User: A phenylalanine in a helix is the only aromatic residue at this site. What protein carries it, and what is the binder?

Advisor: The target is a ribosomal protein eL8/eL30/eS12/Gadd45 domain-containing protein from Sporomusaceae, and the binder is an antibody Fv. Every structure and binding effect discussed here is computed, not measured.

User: Here is the target: MKQQKVVSALGLAQKAGKIISGEFAVEKAIRSRRVKLLLVAKDSSENTKKAYRNMAEFYKIPLYEILSREVLGSCIGKHNRAALAIVDEGFKQVIDSALSDC

And the starting Fv: VH: EVQLVESGGGVVQPGGSLRLSCVASGFTSRRDLMNWVRQAPGKGLEWVAFVLNFADTKYYAESVRGRFTISRDDSKNTVFLQMDSLRPEDTAIYYCAKGSILGDEGLFDAGFHHWGQGTLVTVSS VL: QSALTQPASVSGSPGQSITISCTGTTSDIGLYFLVSWYQQHPGKAPKAIIFDDSKRPSGISNRFSGSKFGNTASLTISGLQAEDEADYYCAADDSKDAALFGGGTKVTVL

Co-folded model of the target and the binder:
């Protein structure tokens, strides 16, 4: 149930245009301070996870390592994605709520 | 209890315009997902559009994109659907339907929990 | 071009149990998307009877139950009664639409 609620919220956020995906686009959004929440797939490579953890720490972005690359991609209608960046405070709060109730 | 009342339906010619309203009463929230869902005579349900005010987001089914505009006035608890360039295939009962991003258990609540009784739009020559 | 597939009609006698299926693709119905069910009597607005795959809104009889396995959601009506005669629609999110409805199933009580 928690995973399904998170997936539903991500799908809605994508329809709203509040999800950025793709390595270059996510990094650009982080550096421009647009990112409110960062989700990194648990099955991403250790180098990838380390890179996102370092960026999130520097830019003070909350980060969750959750789900898989396949799940993150599919919930926004795309192939595998190592990370999703949420660029809206409202959707960050919805996703936080879905994660914290478990 | 939440109640939804639609109005503004009527008969119009192809190419005409109508503006539908949906007034909500009872407990509502800026985080409510407000939708229009339509049903052509003798047919099934078709989602049309939603609006989320907290993210200033509007989203449309492909069949109406560019012709219909959804909006919401939180001060009046009213959702609008401006329908332009109407076609005969837009003939339907239009329902206002409410979902919630924070549901009964404090989580995102998928689905349409509250429905109005609908307003009929007929597009014919 | 995705659609949720429901049977056009299902019938049963009073007291029996019937099941309505709702089948989609993995991107429509699967482990990641939540399914809801709506009952519609003739001339009336739809009413939610199941949400989040298996939950019932307040006021909905426990004769209605929902389940999901793989790409198929199911609505079961036990102890079928005359007032259950209605159209039933499943719905789920997909990547393009906020809701994708099934075509509807007419339930007839014999």
């Amino acid at each position: 149930m928690k995973q399904q609620k998170v997936v539903s919220a991500l799908g809605l956020a994508q329809k709203a245009g509040k999800i950025i995906s793709g390595e270059f686009a996510v990094e650009k959004a982080i550096r421009s301070r647009r990112v409110k929440l960062l989700l990194v797939a648990k099955d991403s490579s250790e180098n990838t996870k380390k890179a996102y953890r370092n960026m999130a720490e520097f830019y003070k972005i909350p980060l969750y390592e959750i789900l898989s690359r396949e799940v993150l991609g599919s919930c926004i209608g795309k192939h595998n994605r190592a990370a999703l960046a949420i660029v809206d405070e409202g959707f960050k709060q919805v996703i936080d709520s879905a994660l914290s109730d478990c | 209890e939440v109640q939804l009342v639609e109005s503004g339906g009527g008969v119009v010619q192809p190419g005409g315009s109508l503006r539908l309203s949906c007034v909500a009463s009872g407990f509502t929230s800026r985080r409510d997902l407000m939708n229009w869902v339509r049903q052509a005579p003798g047919k099934g349900l078709e989602w049309v559009a939603f609006v989320l005010n907290f993210a200033d987001t509007k989203y449309y089914a492909e069949s109406v994109r560019g012709r219909f505009t959804i909006s919401r006035d939180d001060s009046k608890n009213t959702v609008f659907l401006q329908m332009d360039s109407l076609r005969p295939e837009d003939t339907a009962i239009y329902y206002c339907a409410k979902g919630s991003i924070l549901g009964d258990e404090g989580l995102f609540d998928a689905g349409f929990h509250h429905w109005g009784q609908g307003t009929l739009v007929t597009v014919s020559s | 071009q995705s659609a949720l597939t429901q049977p056009a009609s299902v019938s049963g006698s009073p007291g029996q149990s019937i099941t309505i299926s709702c089948t989609g693709t993995t991107s429509d119905i699967g482990l990641y998307f939540l399914v809801s069910w709506y009952q519609q009597h003739p001339g009336k607005a739809p009413k939610a009877i199941i949400f989040d795959d298996s939950k019932r809104p307040s006021g909905i009889s426990n004769r209605f139950s929902g389940s999901k396995f793989g790409n198929t959601a199911s609505l079961t009506i036990s102890g079928l009664q005359a007032e259950d005669e209605a159209d039933y629609y499943c719905a789920a999110d997909d990547s393009k639409d906020a809701a994708l409805f099934g075509g509807g199933t007419k339930v007839t009580v014999l």

How are residues labelled?

Advisor: HC and LC mark the antibody's heavy and light chains, each numbered sequentially. Residues without a chain label, such as that phenylalanine, Phe91, belong to the target. Each design is made from the running best and compared with it.

User: True or false: HC G106L would cost the binder some binding.

Advisor: True, binding is predicted to fall. HC Gly106 in CDR-H3 only grazes Asp101, and the leucine variant has no reliable pose. The loop may need glycine's flexibility.

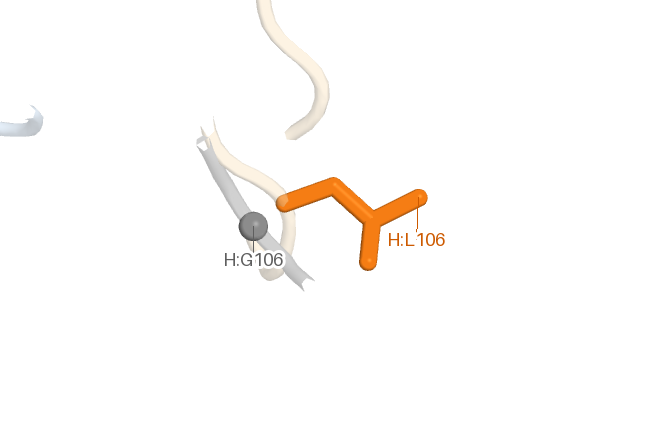
HC G106L, with no target residue near enough to draw; close-ups show old side chains in gray, new ones in orange and target residues in blue. Throughout, dashed lines are the polar contacts of just the one model drawn; the description keeps to bonds found in a majority of the models.

User: Does HC F54Y with HC D109W bind less or more avidly?

Advisor: Less avidly, in the prediction. HC Phe54 in CDR-H2 rests on Gly90 and Phe91, while HC Asp109 in CDR-H3 brushes Lys5. The variant's placement is uncertain, so neither the added hydroxyl nor the swap of charge for bulk can be singled out.

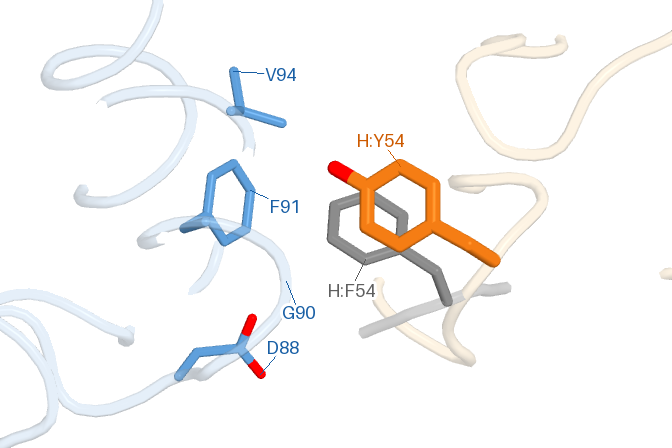
HC F54Y beside Asp88, Gly90, Phe91 and Val94.

User: State how HC L102F with LC Y32F alters the interaction.

Advisor: The modelled interaction is diminished. HC Leu102 in CDR-H3 has no consistent target contact, whereas LC Tyr32 in CDR-L1 lies against Val7 and Val71. Where the new phenylalanines sit is unresolved.

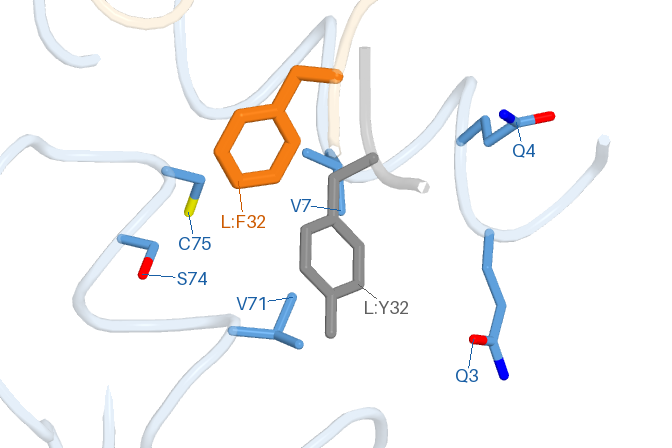
LC Y32F near Val7, Val71, Ser74 and Cys75.

User: What verdict would you give LC Y32F alone?

Advisor: Unfavourable; predicted binding goes down, again without a dependable pose. Phenylalanine could still cover the valines, so the tyrosine hydroxyl may matter here, though its contacts don't show how.

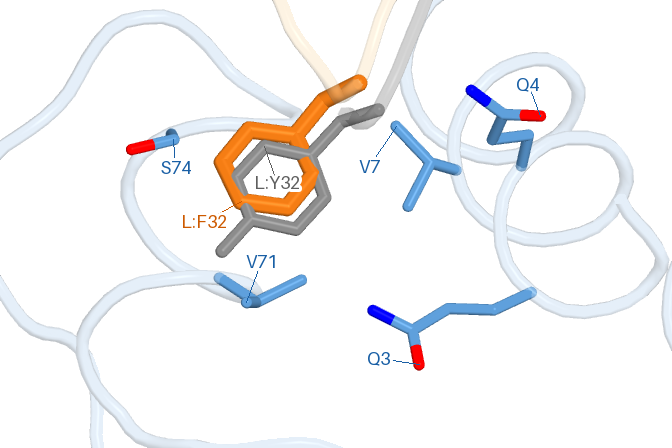
LC Y32F near Gln4, Val7 and Val71.

User: True or false: LC Y32G would weaken binding.

Advisor: True, as computed, and no clear arrangement emerges. Glycine removes the ring covering Val7 and Val71, plausibly giving up hydrophobic contact with nothing in return.

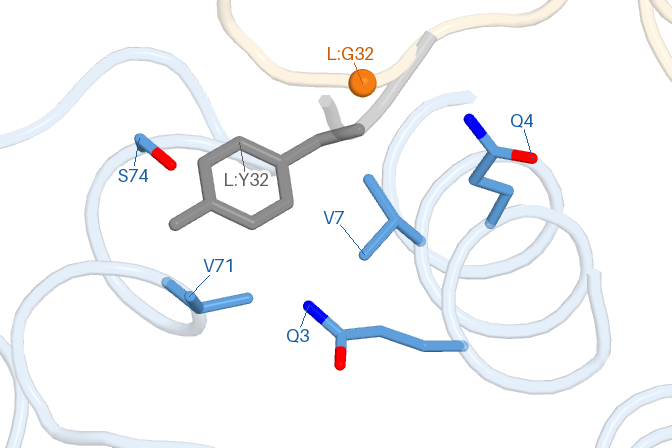
LC Y32G near Gln4, Val7 and Val71.

User: Is binding tighter or looser with HC I101F, HC F108G and LC L34Q?

Advisor: Predicted to be looser. In CDR-H3, HC Ile101 meets Leu12 and Val94, and HC Phe108 lies along Lys5, Ser8 and Leu12. LC Leu34 in CDR-L1 touches Gln4 and Lys5. The variant has no settled pose; disturbing so much nonpolar packing is a likely cause, with no single culprit.

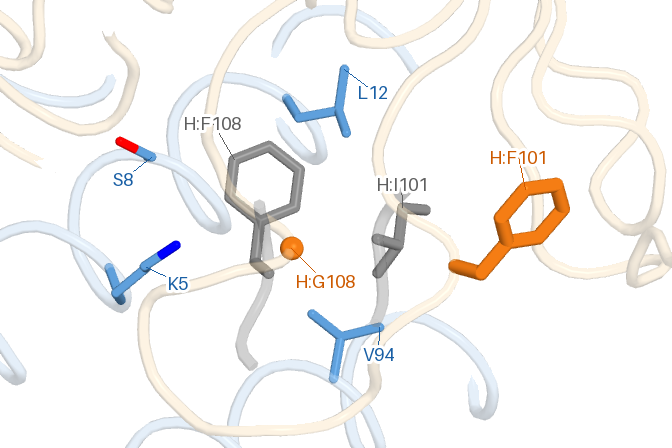
HC F108G and HC I101F among Lys5, Ser8, Leu12 and Val94.

User: How does HC F54W with LC Y32G alter the interaction?

Advisor: The predicted interaction is enhanced, and this becomes the running best. HC Trp54 keeps the contact with Gly90 and Phe91 and adds a hydrogen bond to Asp88, presumably through its indole NH. LC Gly32 only skims the target, but LC Phe33 gains Gly11 and Cys75, and HC Phe108 gains Val94. Since LC Y32G alone fares worse, the tryptophan appears to make the difference.

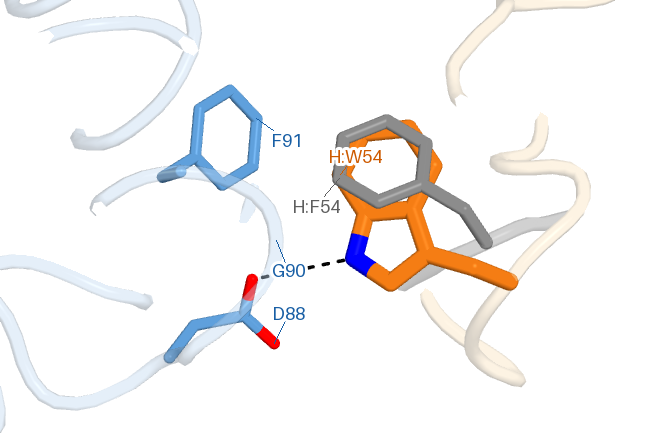
HC F54W with Asp88, Gly90 and Phe91.

User: Your verdict on HC L107D with LC D94E?

Advisor: Very unfavourable; computed binding drops sharply, with no trustworthy pose. HC Leu107 in CDR-H3 lightly touches Ser97 and Asp101, so an aspartate could meet charge repulsion. LC Asp94 in CDR-L3 has a backbone hydrogen bond with Lys15, which a longer side chain might unsettle.

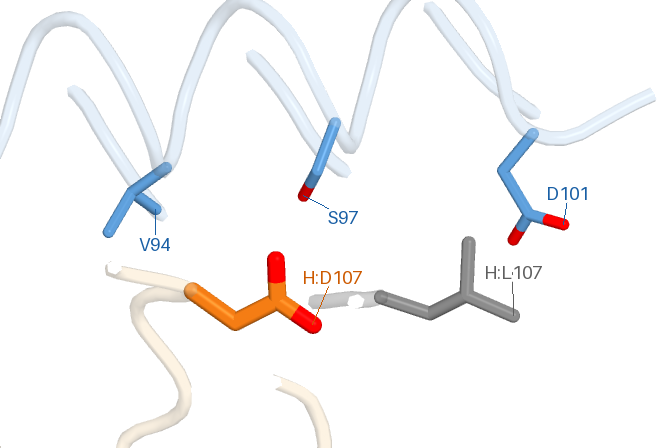
HC L107D near Val94, Ser97 and Asp101.

User: True or false: HC Y59W with LC F33L would cost binding.

Advisor: True, and the predicted loss is large. HC Tyr59 in CDR-H2 leans on Lys15, and LC Phe33 covers Val7, Ser8, Gly11 and Cys75. One side chain grows and the other shrinks, but the complex is too uncertain to show which fits poorly.

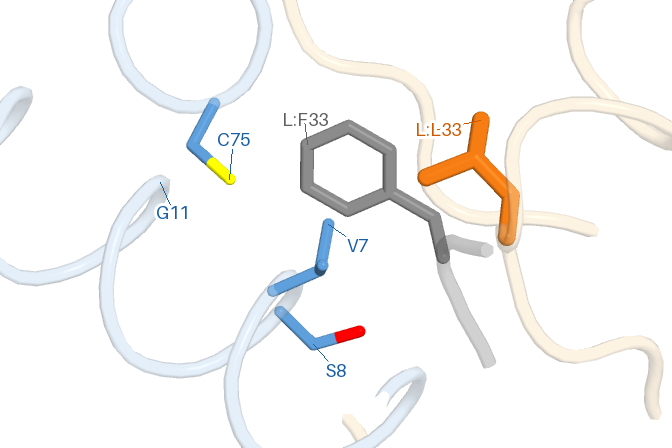
LC F33L with Val7, Ser8, Gly11 and Cys75.

User: Does HC G106E with HC F108L bind less or more avidly?

Advisor: Far less avidly, by prediction, and without a convincing pose. HC Gly106 now grazes Ser97. HC Phe108 lies among Lys5, Ser8, Ala9, Val94 and Ala98, with backbone hydrogen bonds to Lys5 and Ser97. Leucine may underfill that space, or glutamate may restrict the loop.

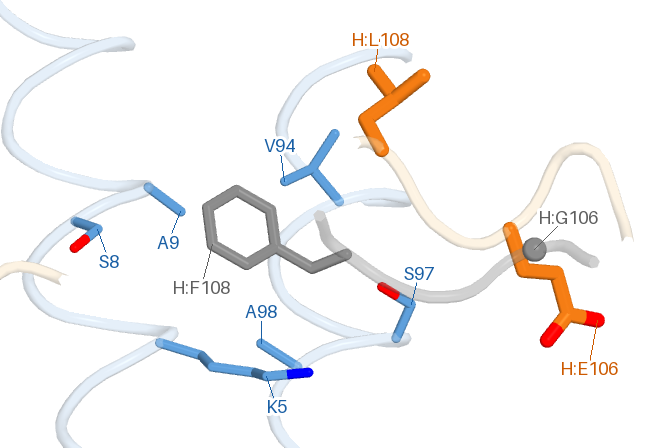
HC F108L and HC G106E near Lys5, Ser8, Ala9, Val94 and Ser97.

User: State what HC F108N with LC K55Q does to the interaction.

Advisor: It is greatly diminished in the model, which cannot place the variant reliably. Asparagine is small and polar for the ring's largely nonpolar seat. In CDR-L2, losing LC Lys55 removes a like charge near Lys5, but also a salt bridge with Asp101. Either mutation could be responsible.

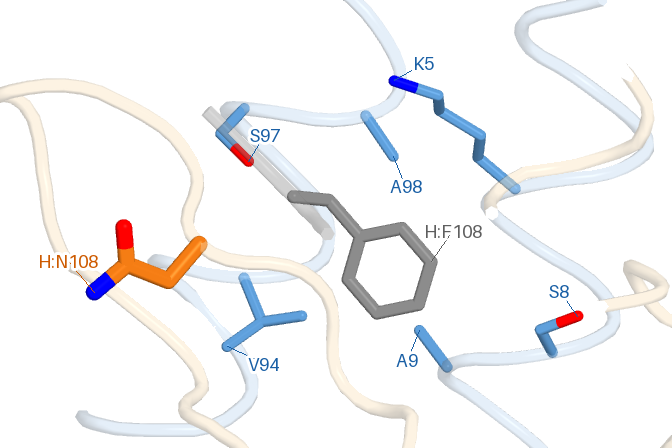
HC F108N near Lys5, Ala9, Val94 and Ala98.

User: What verdict does HC T57S get?

Advisor: Favourable; predicted binding goes up, making this the running best. HC Thr57 in CDR-H2 rests against Ala16. Serine keeps that contact and hydrogen-bonds to the Ala16 backbone, perhaps because shedding the methyl lets the hydroxyl turn. HC Trp54 loses touch with Gly90.

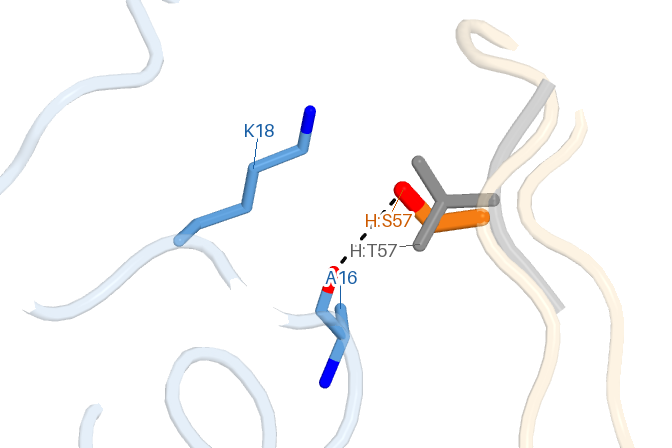
HC T57S beside Ala16 and Lys18.

User: True or false: LC L31R would reduce binding.

Advisor: True, and heavily, according to the prediction. LC Leu31 in CDR-L1 sits against Ser74 and Cys75, while the arginine variant has no well-defined pose. A long, charged side chain may suit this uncharged patch poorly.

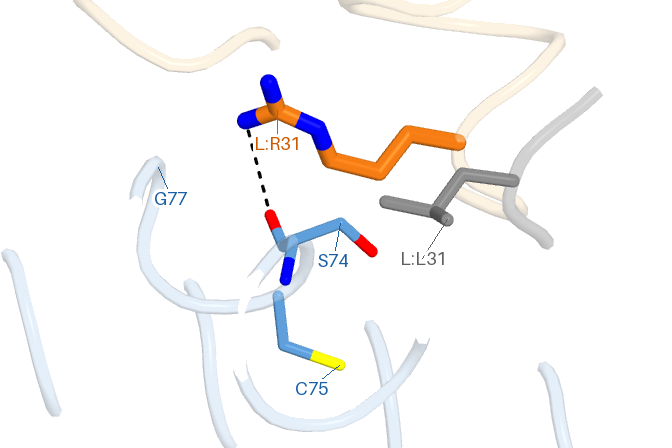
LC L31R near Ser74, Cys75 and Gly77.

User: Is binding weaker or stronger with HC R31Y, LC F33K and LC S95I?

Advisor: Predicted to be stronger, so all three carry forward. In CDR-H1, HC Tyr31 keeps the arginine's hydrogen bond to Gln93 and adds packing against Gly90 and Gln93. LC Lys33 retains Val7 and Cys75, gives up Ser8 and Gly11, and brings a like charge near Lys15. In CDR-L3, LC Ile95 meets Gly77, whereas the serine met Ile76.

Elsewhere, LC Asp93 gains a salt bridge with Lys15, LC Leu31 reaches Val7, and HC Phe108 loses its packing against Lys5. The credit cannot be divided.

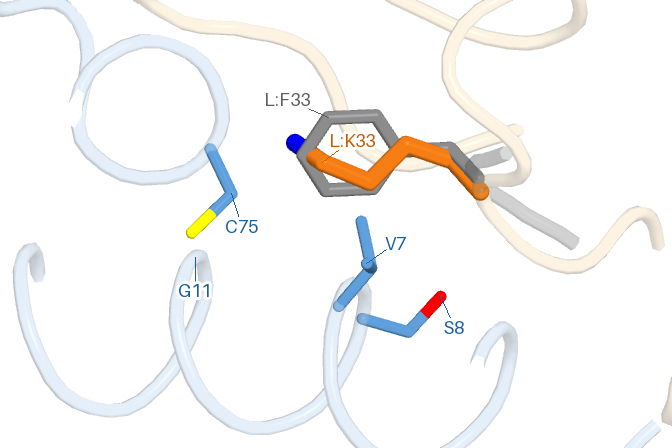
LC F33K with Val7, Ser8, Gly11 and Cys75.

User: How does LC L31R alter the interaction in this background?

Advisor: The computed interaction is diminished. Leucine touches Val7, Ser74 and Cys75; arginine keeps only Ser74, adding a hydrogen bond to it. The like-charge approach of LC Lys33 to Lys15 also disappears, but neither change seems to repay the lost hydrophobic packing.

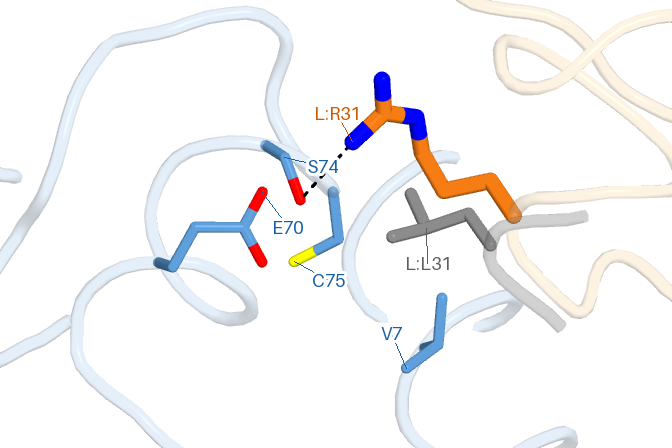
LC L31R with Val7, Glu70, Ser74 and Cys75.

User: And the verdict on HC L33F with LC D97S?

Advisor: Favourable; modelled binding rises, and this is the new running best. HC Phe33 in CDR-H1 meets Leu12 as the leucine does, while LC Ser97 in CDR-L3, like the aspartate, just brushes Lys15. Around them, HC Leu52 gains Ala16, LC Asp93 gains Gly11, and LC Lys33 regains Ser8 and no longer crowds the charge of Lys15. That suggests a better overall fit, attributable to neither mutation alone.

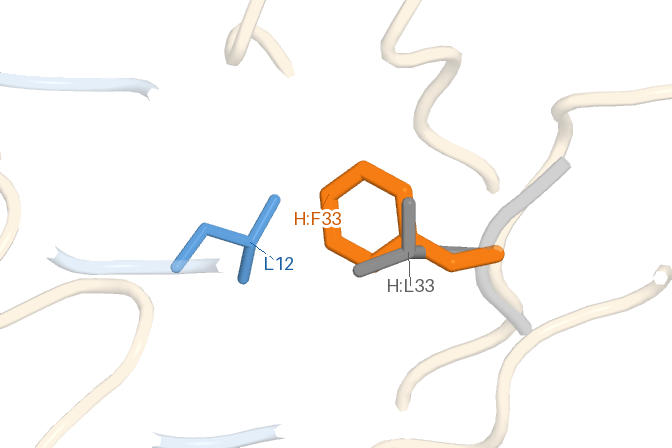
HC L33F beside Leu12.

User: True or false: LC S97A would cost some binding.

Advisor: False; predicted binding is about the same, and the running best keeps serine. Both side chains only graze Lys15, so the hydroxyl seems dispensable. HC Leu107 picks up Ser97 and LC Ile95 picks up Ile76, without evident benefit.

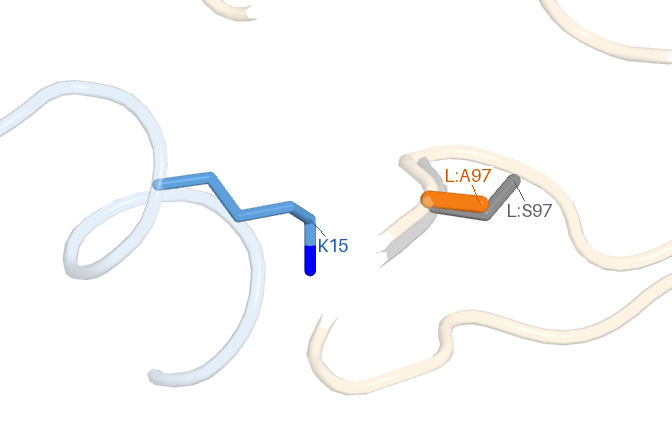
LC S97A beside Lys15.

User: Does the design with HC Y31R, HC Y59E and LC L31W bind less or more avidly?

Advisor: Much less avidly, as predicted. HC Arg31 keeps Gly90 and the hydrogen bond to Gln93, but no longer lies against that glutamine. HC Glu59 scarcely reaches Lys15, where tyrosine packs, despite the opposite charges. LC Trp31 leaves Ser74 and Cys75 for Gln3, Gln4 and Leu67, keeping Val7.

HC Ile101 and HC Phe108 both lose Val94, and LC Lys33 loses Val7. New contacts from HC Leu107 and HC Phe108 apparently don't compensate, and no single mutation can be blamed.

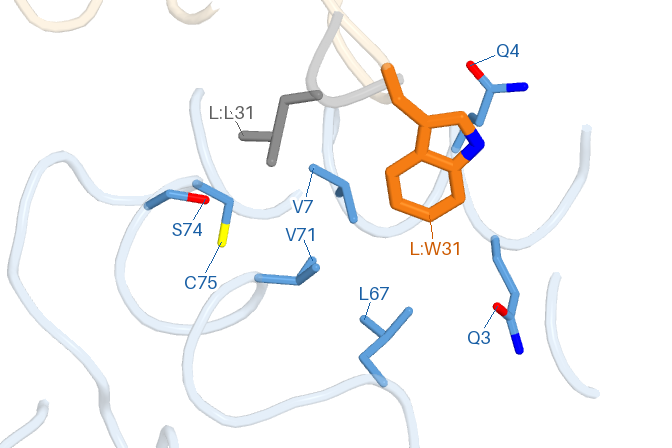
LC L31W among Gln3, Gln4, Val7, Leu67, Ser74 and Cys75.

User: Which design is best overall?

Advisor: The one combining HC R31Y, L33F, F54W and T57S with LC Y32G, F33K, S95I and D97S. It is predicted to bind far better than the start, with a confidently modelled interface.

Its sequence is: VH: EVQLVESGGGVVQPGGSLRLSCVASGFTSRYDFMNWVRQAPGKGLEWVAFVLNWADSKYYAESVRGRFTISRDDSKNTVFLQMDSLRPEDTAIYYCAKGSILGDEGLFDAGFHHWGQGTLVTVSS VL: QSALTQPASVSGSPGQSITISCTGTTSDIGLGKLVSWYQQHPGKAPKAIIFDDSKRPSGISNRFSGSKFGNTASLTISGLQAEDEADYYCAADDIKSAALFGGGTKVTVL

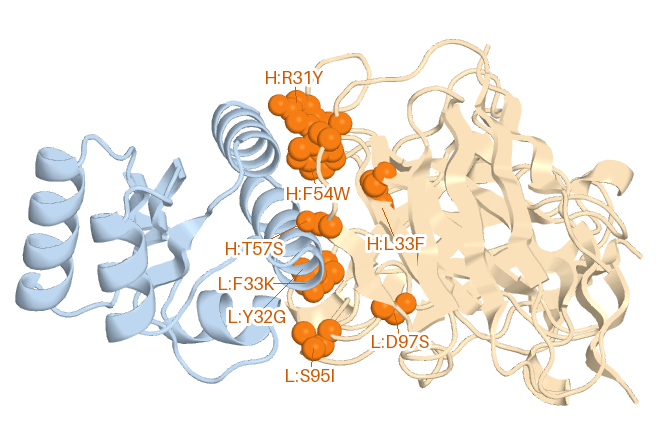
The final complex, with the target pale blue, the binder pale orange and side chains that differ from the start as orange spheres.

User: What does this target want from a binder?

Advisor: The predictions favour nonpolar cover for its helices: HC Phe108 between Ala9 and Val94, HC Ile101 by Phe91 and Val94, HC Phe33 and HC Phe50 on Leu12, and LC Leu31 across Val7, Ser74 and Cys75.

They also favour side chains that both pack and hydrogen-bond: HC Trp54 at Phe91 and Asp88, HC Tyr31 at Gln93, and the small HC Ser57 at Ala16. The target's lysines take acidic partners, LC Asp52 for Lys5 and LC Asp93 for Lys15, with HC Tyr59 lying against the latter. LC position 97 accepts serine or alanine.

They disfavour arginine at LC position 31 and, in the starting background, leucine at HC position 106 or replacing LC Tyr32 alone with phenylalanine or glycine. Every design that replaces HC Phe108 or HC Tyr59 also fares worse, though always alongside other mutations, so keeping those rings is a more tentative preference.